# Exploring a nanobody's interface with an AmtR-like protein

The target is an AmtR-like protein from Euryarchaeota.

Target sequence: MKEHVKDKKTAIMGAALKLFTERGFHGTSTAQISKNAGVATGTLFNYFPTKEDLINSLYFEVKGNLGHSMGVGLEAETTFQDKLKRIWSNLVNWGVNNQEEFLFVGQFCSSPYITKFTRDEVMKEYVFLHNFVDEGIKTGEVRDFPAELVIAMFYQGSREVVNLILDSDSSLDKNKIIADGFQILWRGLAKV

Starting nanobody, numbered sequentially rather than by an antibody scheme: EVQLQESGGGLVQAGGSLRLSCAASGRTYSIGFMGWFRQAPGKEREFVAEIMWRGGNTYYADSVKGRFTISRDNAKNTVYLQMNSLKPEDTAVYYCAARSLFLPFIMYWGQGTQVTVSS

All structures and binding effects described here were computed, and none was measured in a laboratory.

## 1. R54Y, G55S and N57T

Together, these CDR2 mutations were predicted to boost binding greatly over the starting design. R54 had rested against target F117, whereas Y54 only grazed target E121. S55 added a hydrogen bond to target E61, T57 kept the one N57 had made, and the binder's M52 also came into contact with E61.

Two short hydroxyl side chains are plausible partners for a glutamate, though no single mutation could be credited. This variant became the reference.

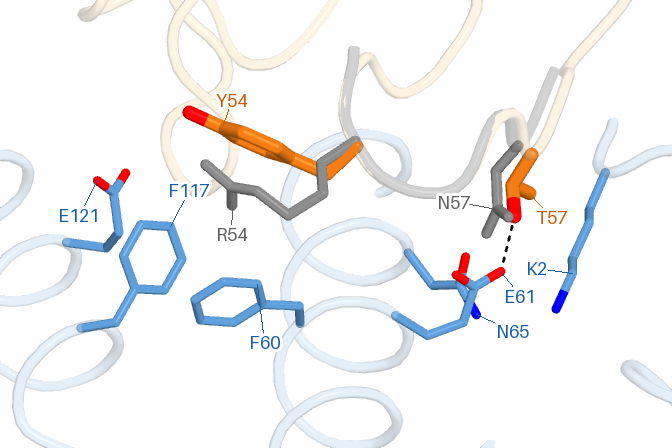
N57T and R54Y near target E61, F117 and E121, with old side chains in gray, new ones in orange and target residues in blue. Only one of the repeated predictions is pictured each time, with dashes for its possible hydrogen bonds; only those that persist from model to model count as bonds in the text.

## 2. F102V

Predicted affinity fell sharply with F102V in CDR3. The phenylalanine had spanned target Y59, F60, K63, V122 and E125, while valine reached only E125 and L129. The neighboring L101 also lost its contact with target F60. Valine is hydrophobic too, but was probably too small to fill this site. The reference stood.

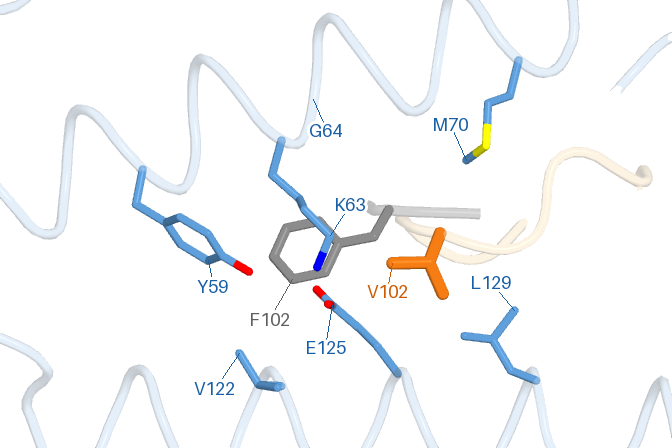
F102V with target Y59, K63, V122, E125 and L129.

## 3. E50D, S100P and L101M

This variant was predicted to bind worse than the reference and was dropped. In CDR2, the shorter D50 lost the hydrogen bond E50 had made to target H68. In CDR3, P100 still touched target E125 but lacked serine's hydrogen-bonding hydroxyl. M101 stayed against target F60 and bonded to E125 through its backbone. The two lost side-chain bonds may have outweighed that gain.

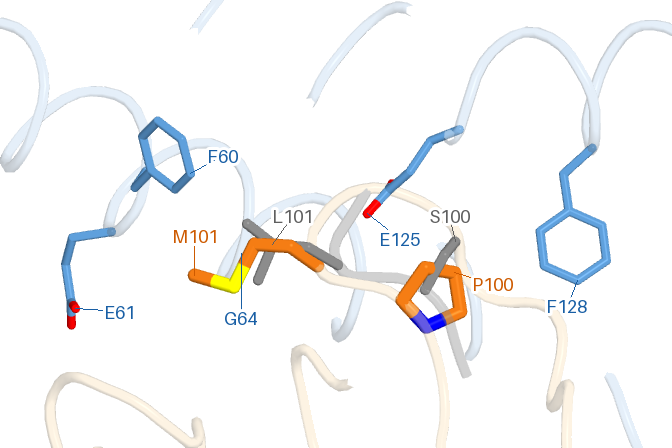
L101M and S100P beside target F60, G64 and E125.

## 4. S30Y, F33N and L103A

These mutations were expected to hurt binding badly and were not kept. In the reference, CDR1's S30 had no stable target contact, F33 lay against target G64, and CDR3's L103 touched target E125, F128 and L129. The variant could not be placed reliably on the target, leaving the cause open. One possibility was the loss of F33, since a glycine in a helix leaves room for a ring to lie close.

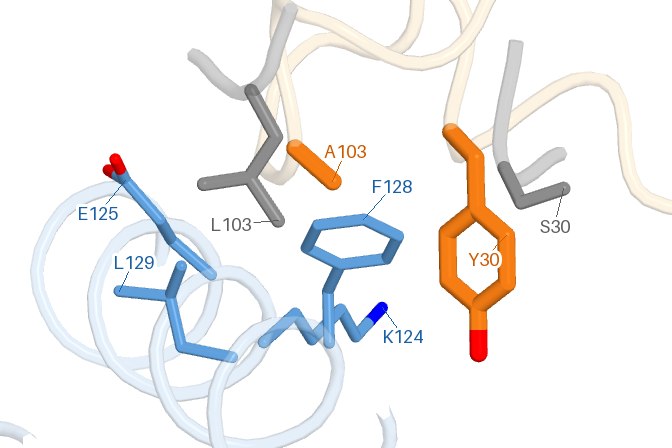
L103A and S30Y with target K124, E125, F128 and L129.

## 5. S100F and L101K

This CDR3 pair was predicted to diminish binding severely, so the reference stayed. S100F removed the hydroxyl that had bonded to target E125, and L101K put a charge where leucine had covered target F60 and G64. Added bulk or a charge on that nonpolar patch could have been responsible, but no dependable model of the complex emerged.

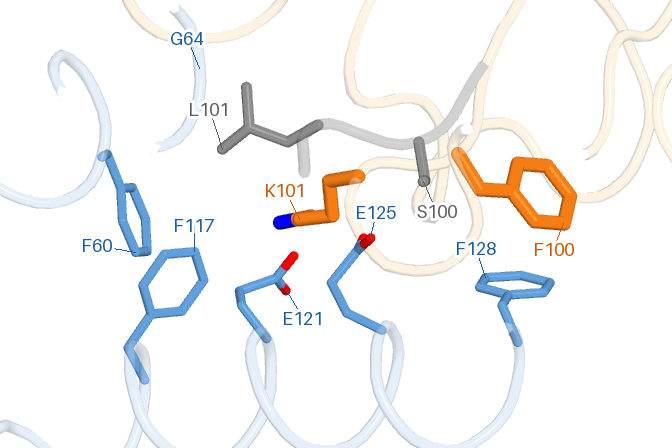
S100F and L101K overlaid on the reference pose, near target F60, G64 and E125.

## 6. T57D and R99Y

With T57D in CDR2 and R99Y in CDR3, predicted affinity dropped steeply, and both were discarded. T57 had hydrogen-bonded to target E61, while R99 had only brushed target G67 and H68. The new binding arrangement was uncertain. Aspartate might have repelled E61, although the tyrosine could also have contributed.

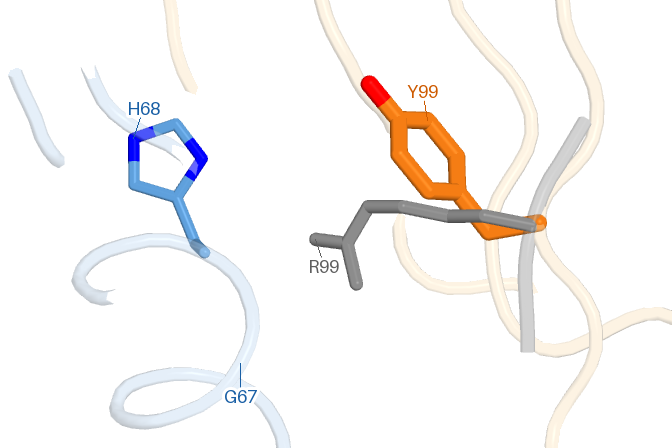
R99Y overlaid on the reference pose, beside target G67 and H68.

## 7. S55K and Y59L

The CDR2 variant carrying S55K and Y59L was predicted to bind much worse, leaving the reference in place. S55 had bonded to target E61. The binder's Y59 had bonded to target N65 and also touched K2 and H68. Lysine could in principle pair with E61, but leucine cannot replace tyrosine's hydrogen bond. Without a trustworthy structure, their effects could not be separated.

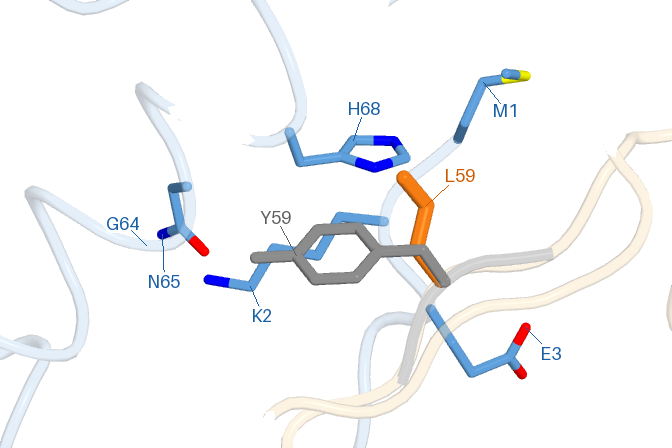
Y59L overlaid on the reference pose, with target K2, N65 and H68.

## 8. F105S

F105S in CDR3 was expected to hurt binding substantially and was set aside. The phenylalanine had nestled among target L74, I87 and F132, all hydrophobic. A small, polar serine would probably leave that surface uncovered, which may be why the variant found no convincing placement.

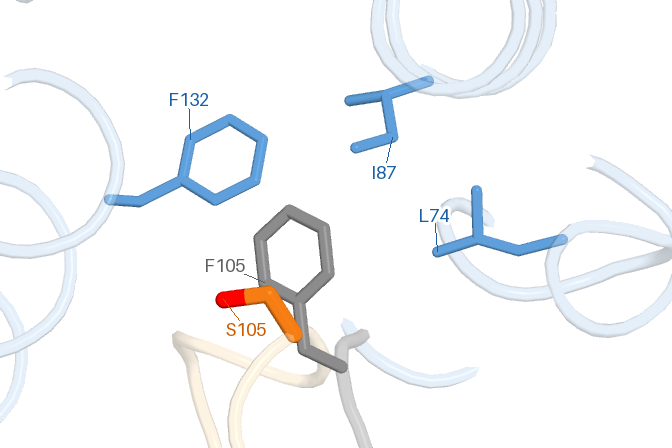
F105S overlaid on the reference pose, among target L74, I87 and F132.

## 9. R99Y and F105Y

Predicted affinity fell a long way with this CDR3 pair, and the reference held. The modelled complex was too uncertain to show new contacts. Tyrosine kept the ring at 105 but may have pushed a hydroxyl into the nonpolar patch of target L74, I87 and F132. However, R99Y, near target G67, had also appeared in variant 6 and was an equally possible cause.

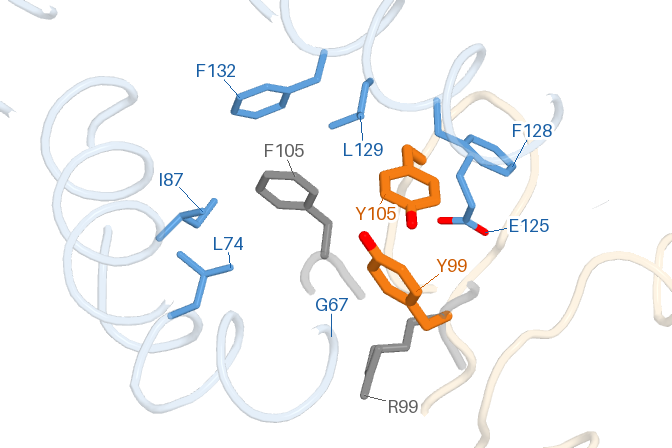
F105Y and R99Y overlaid on the reference pose, with target G67, L74, I87 and F132.

## 10. P104F

On its own, P104F in CDR3 was predicted to diminish binding greatly, and it was not retained. Proline had fitted against target M70, L74 and I87, and its replacement yielded no reliable complex. Phenylalanine may have been too bulky, or the loop may have needed proline's constrained backbone.

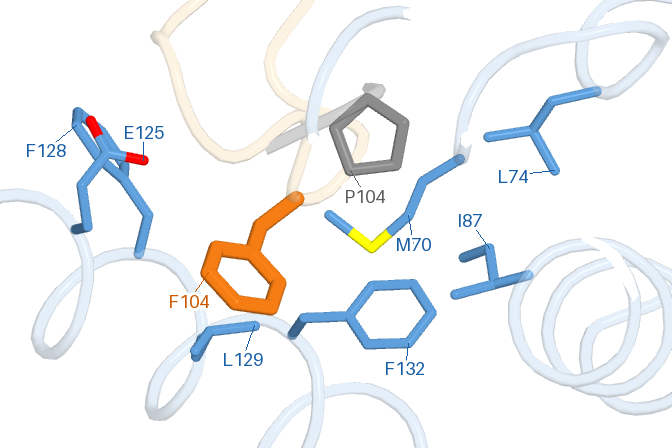
P104F overlaid on the reference pose, near target M70, L74 and I87.

## 11. Y29F and L103S

This variant was predicted to bind better and became the new reference. In CDR1, Y29 had grazed target K124, while F29 made no lasting contact. In CDR3, L103 had touched target E125, F128 and L129, while S103 kept only F128. These reduced contacts did not explain the gain, and neither mutation was tried alone. The result did suggest that leucine was dispensable at 103.

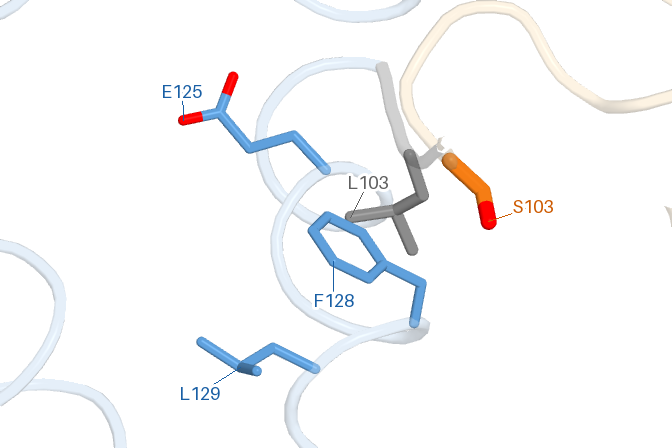
L103S beside target E125, F128 and L129.

## 12. L101D and F105S

These CDR3 mutations were expected to hurt binding heavily and were left behind. L101 had covered target F60 and G64, and F105 had contacted target L74, I87, F128 and F132. The variant's position on the target was unresolved. Because F105S alone had been so costly in variant 8, little could be learned about aspartate at 101.

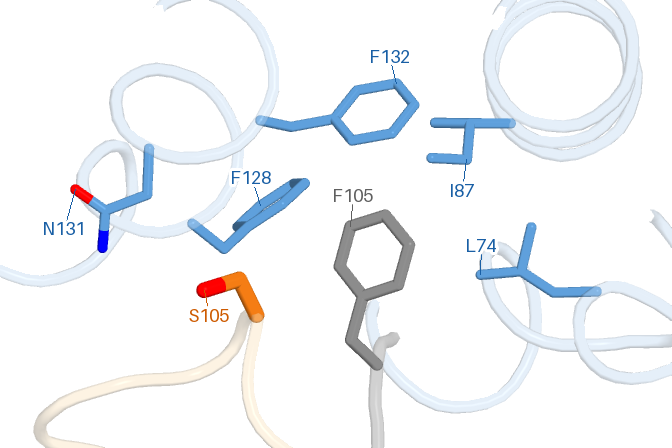
F105S overlaid on the reference pose, with target L74, I87, F128 and F132.

## 13. P104M

Predicted affinity dropped markedly with P104M, so proline stayed. Methionine preserved the contacts with target M70, L74 and I87, but traded F128 for G67. The binder's R99 even gained a hydrogen bond to the backbone of G67. Together with P104F, this suggested that hydrophobicity was not enough and that proline's compact, rigid shape mattered.

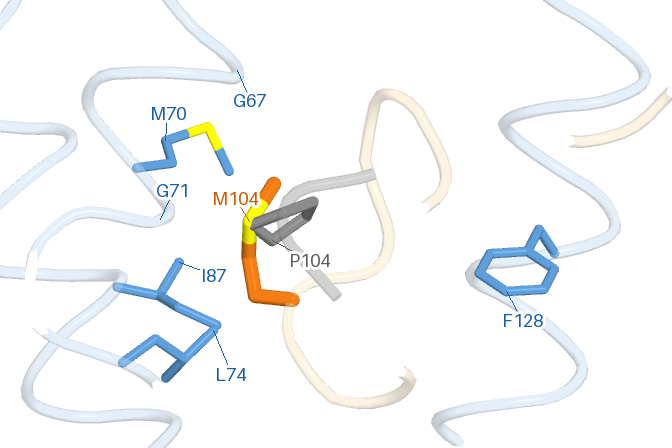
P104M among target G67, M70, L74, I87 and F128.

## 14. F105G

F105G was predicted to bind far worse than the reference and was rejected. Glycine only skimmed target L74 and E75, giving up the ring's contacts with I87, F128 and F132. New contacts from the binder's F33 and R99 around target G67 apparently could not compensate. As with serine, the likely problem was an unfilled hydrophobic site.

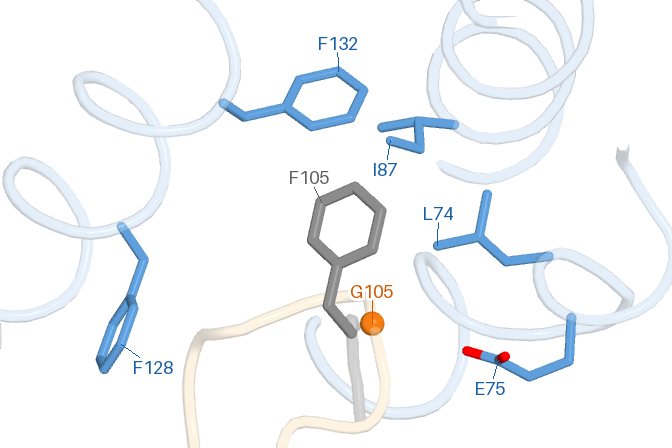
F105G with target L74, E75, I87, F128 and F132.

## 15. L101Y

L101Y in CDR3 was predicted to boost binding, and this variant became the reference. Tyrosine kept leucine's contact with target F60 and reached E121 in place of G64. Elsewhere in the binder, M52 moved from target E61 and G64 to F60, Y54 gained a hydrogen bond to target S57, and framework E44 met target A76.

A ring with a polar tip plausibly suited a spot between an aromatic and an acidic residue, though the surrounding adjustments may also have helped.

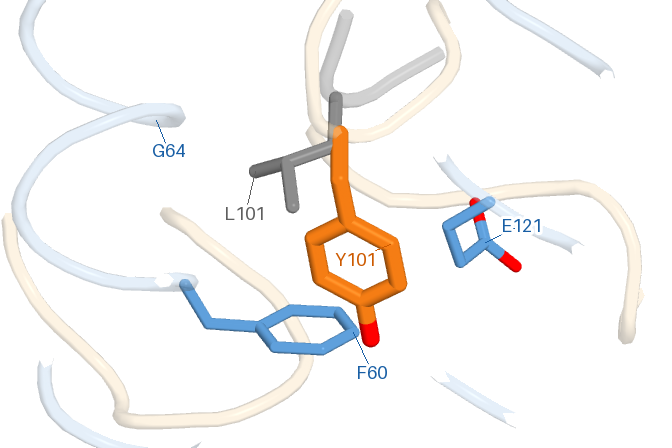
L101Y beside target F60, G64 and E121.

## 16. Y59R and S103I

This pair was predicted to diminish binding sharply, and the reference was unchanged. The binder's Y59 had bonded to target N65 and lain against H68, while S103 had touched target F128. No credible complex was obtained. Flexible arginine may have been a poor substitute for a flat ring, or branched isoleucine may have strained CDR3.

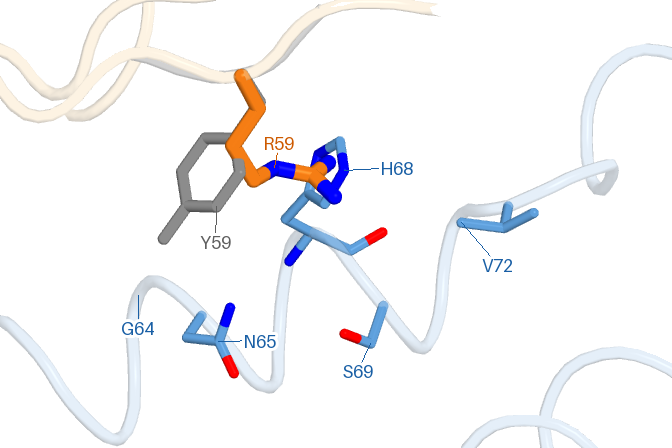
Y59R overlaid on the reference pose, near target N65 and H68.

## What this target wants from a binder

Variant 15 was the best overall, carrying Y29F, R54Y, G55S, N57T, L101Y and L103S. It was predicted to bind far better than the starting nanobody, with a confidently modelled interface.

Final sequence: EVQLQESGGGLVQAGGSLRLSCAASGRTFSIGFMGWFRQAPGKEREFVAEIMWYSGTTYYADSVKGRFTISRDNAKNTVYLQMNSLKPEDTAVYYCAARSYFSPFIMYWGQGTQVTVSS

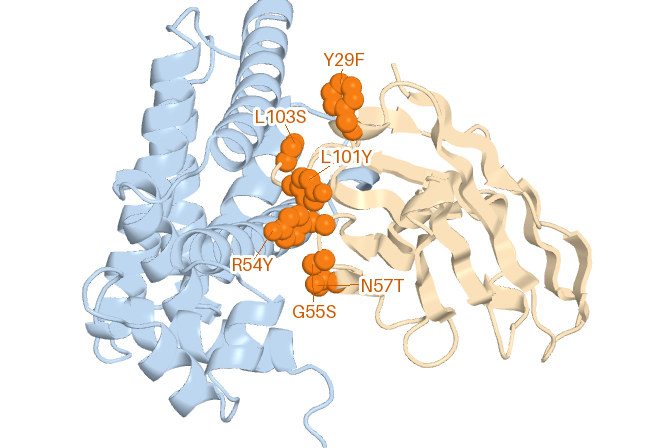
The final complex, with the target in pale blue, the binder in pale orange and side chains that differ from the start as orange spheres.

The predictions favored a hydrophobic CDR3 set against the target's helices. The clearest preferences were for a large ring at 102, by target Y59, F60 and V122; proline at 104, by target M70 and L74; and phenylalanine at 105, by target L74, I87 and F132. Tyrosine at 101, reaching target F60 and E121, outperformed leucine, while a small serine was accommodated at 103.

In CDR2, the favored design offered hydrogen bonds to the target's polar residues: E50 to H68, Y54 to S57, S55 and T57 to E61, and Y59 to N65. These positions were changed only in combination, so their individual importance was less certain.

The predictions argued most strongly against shrinking F102 or F105 and against swapping P104 for a larger hydrophobic residue. More tentatively, they disfavored charge at 101, an acid facing target E61, tyrosine at 99, and the loss of the binder's F33 or Y59 rings.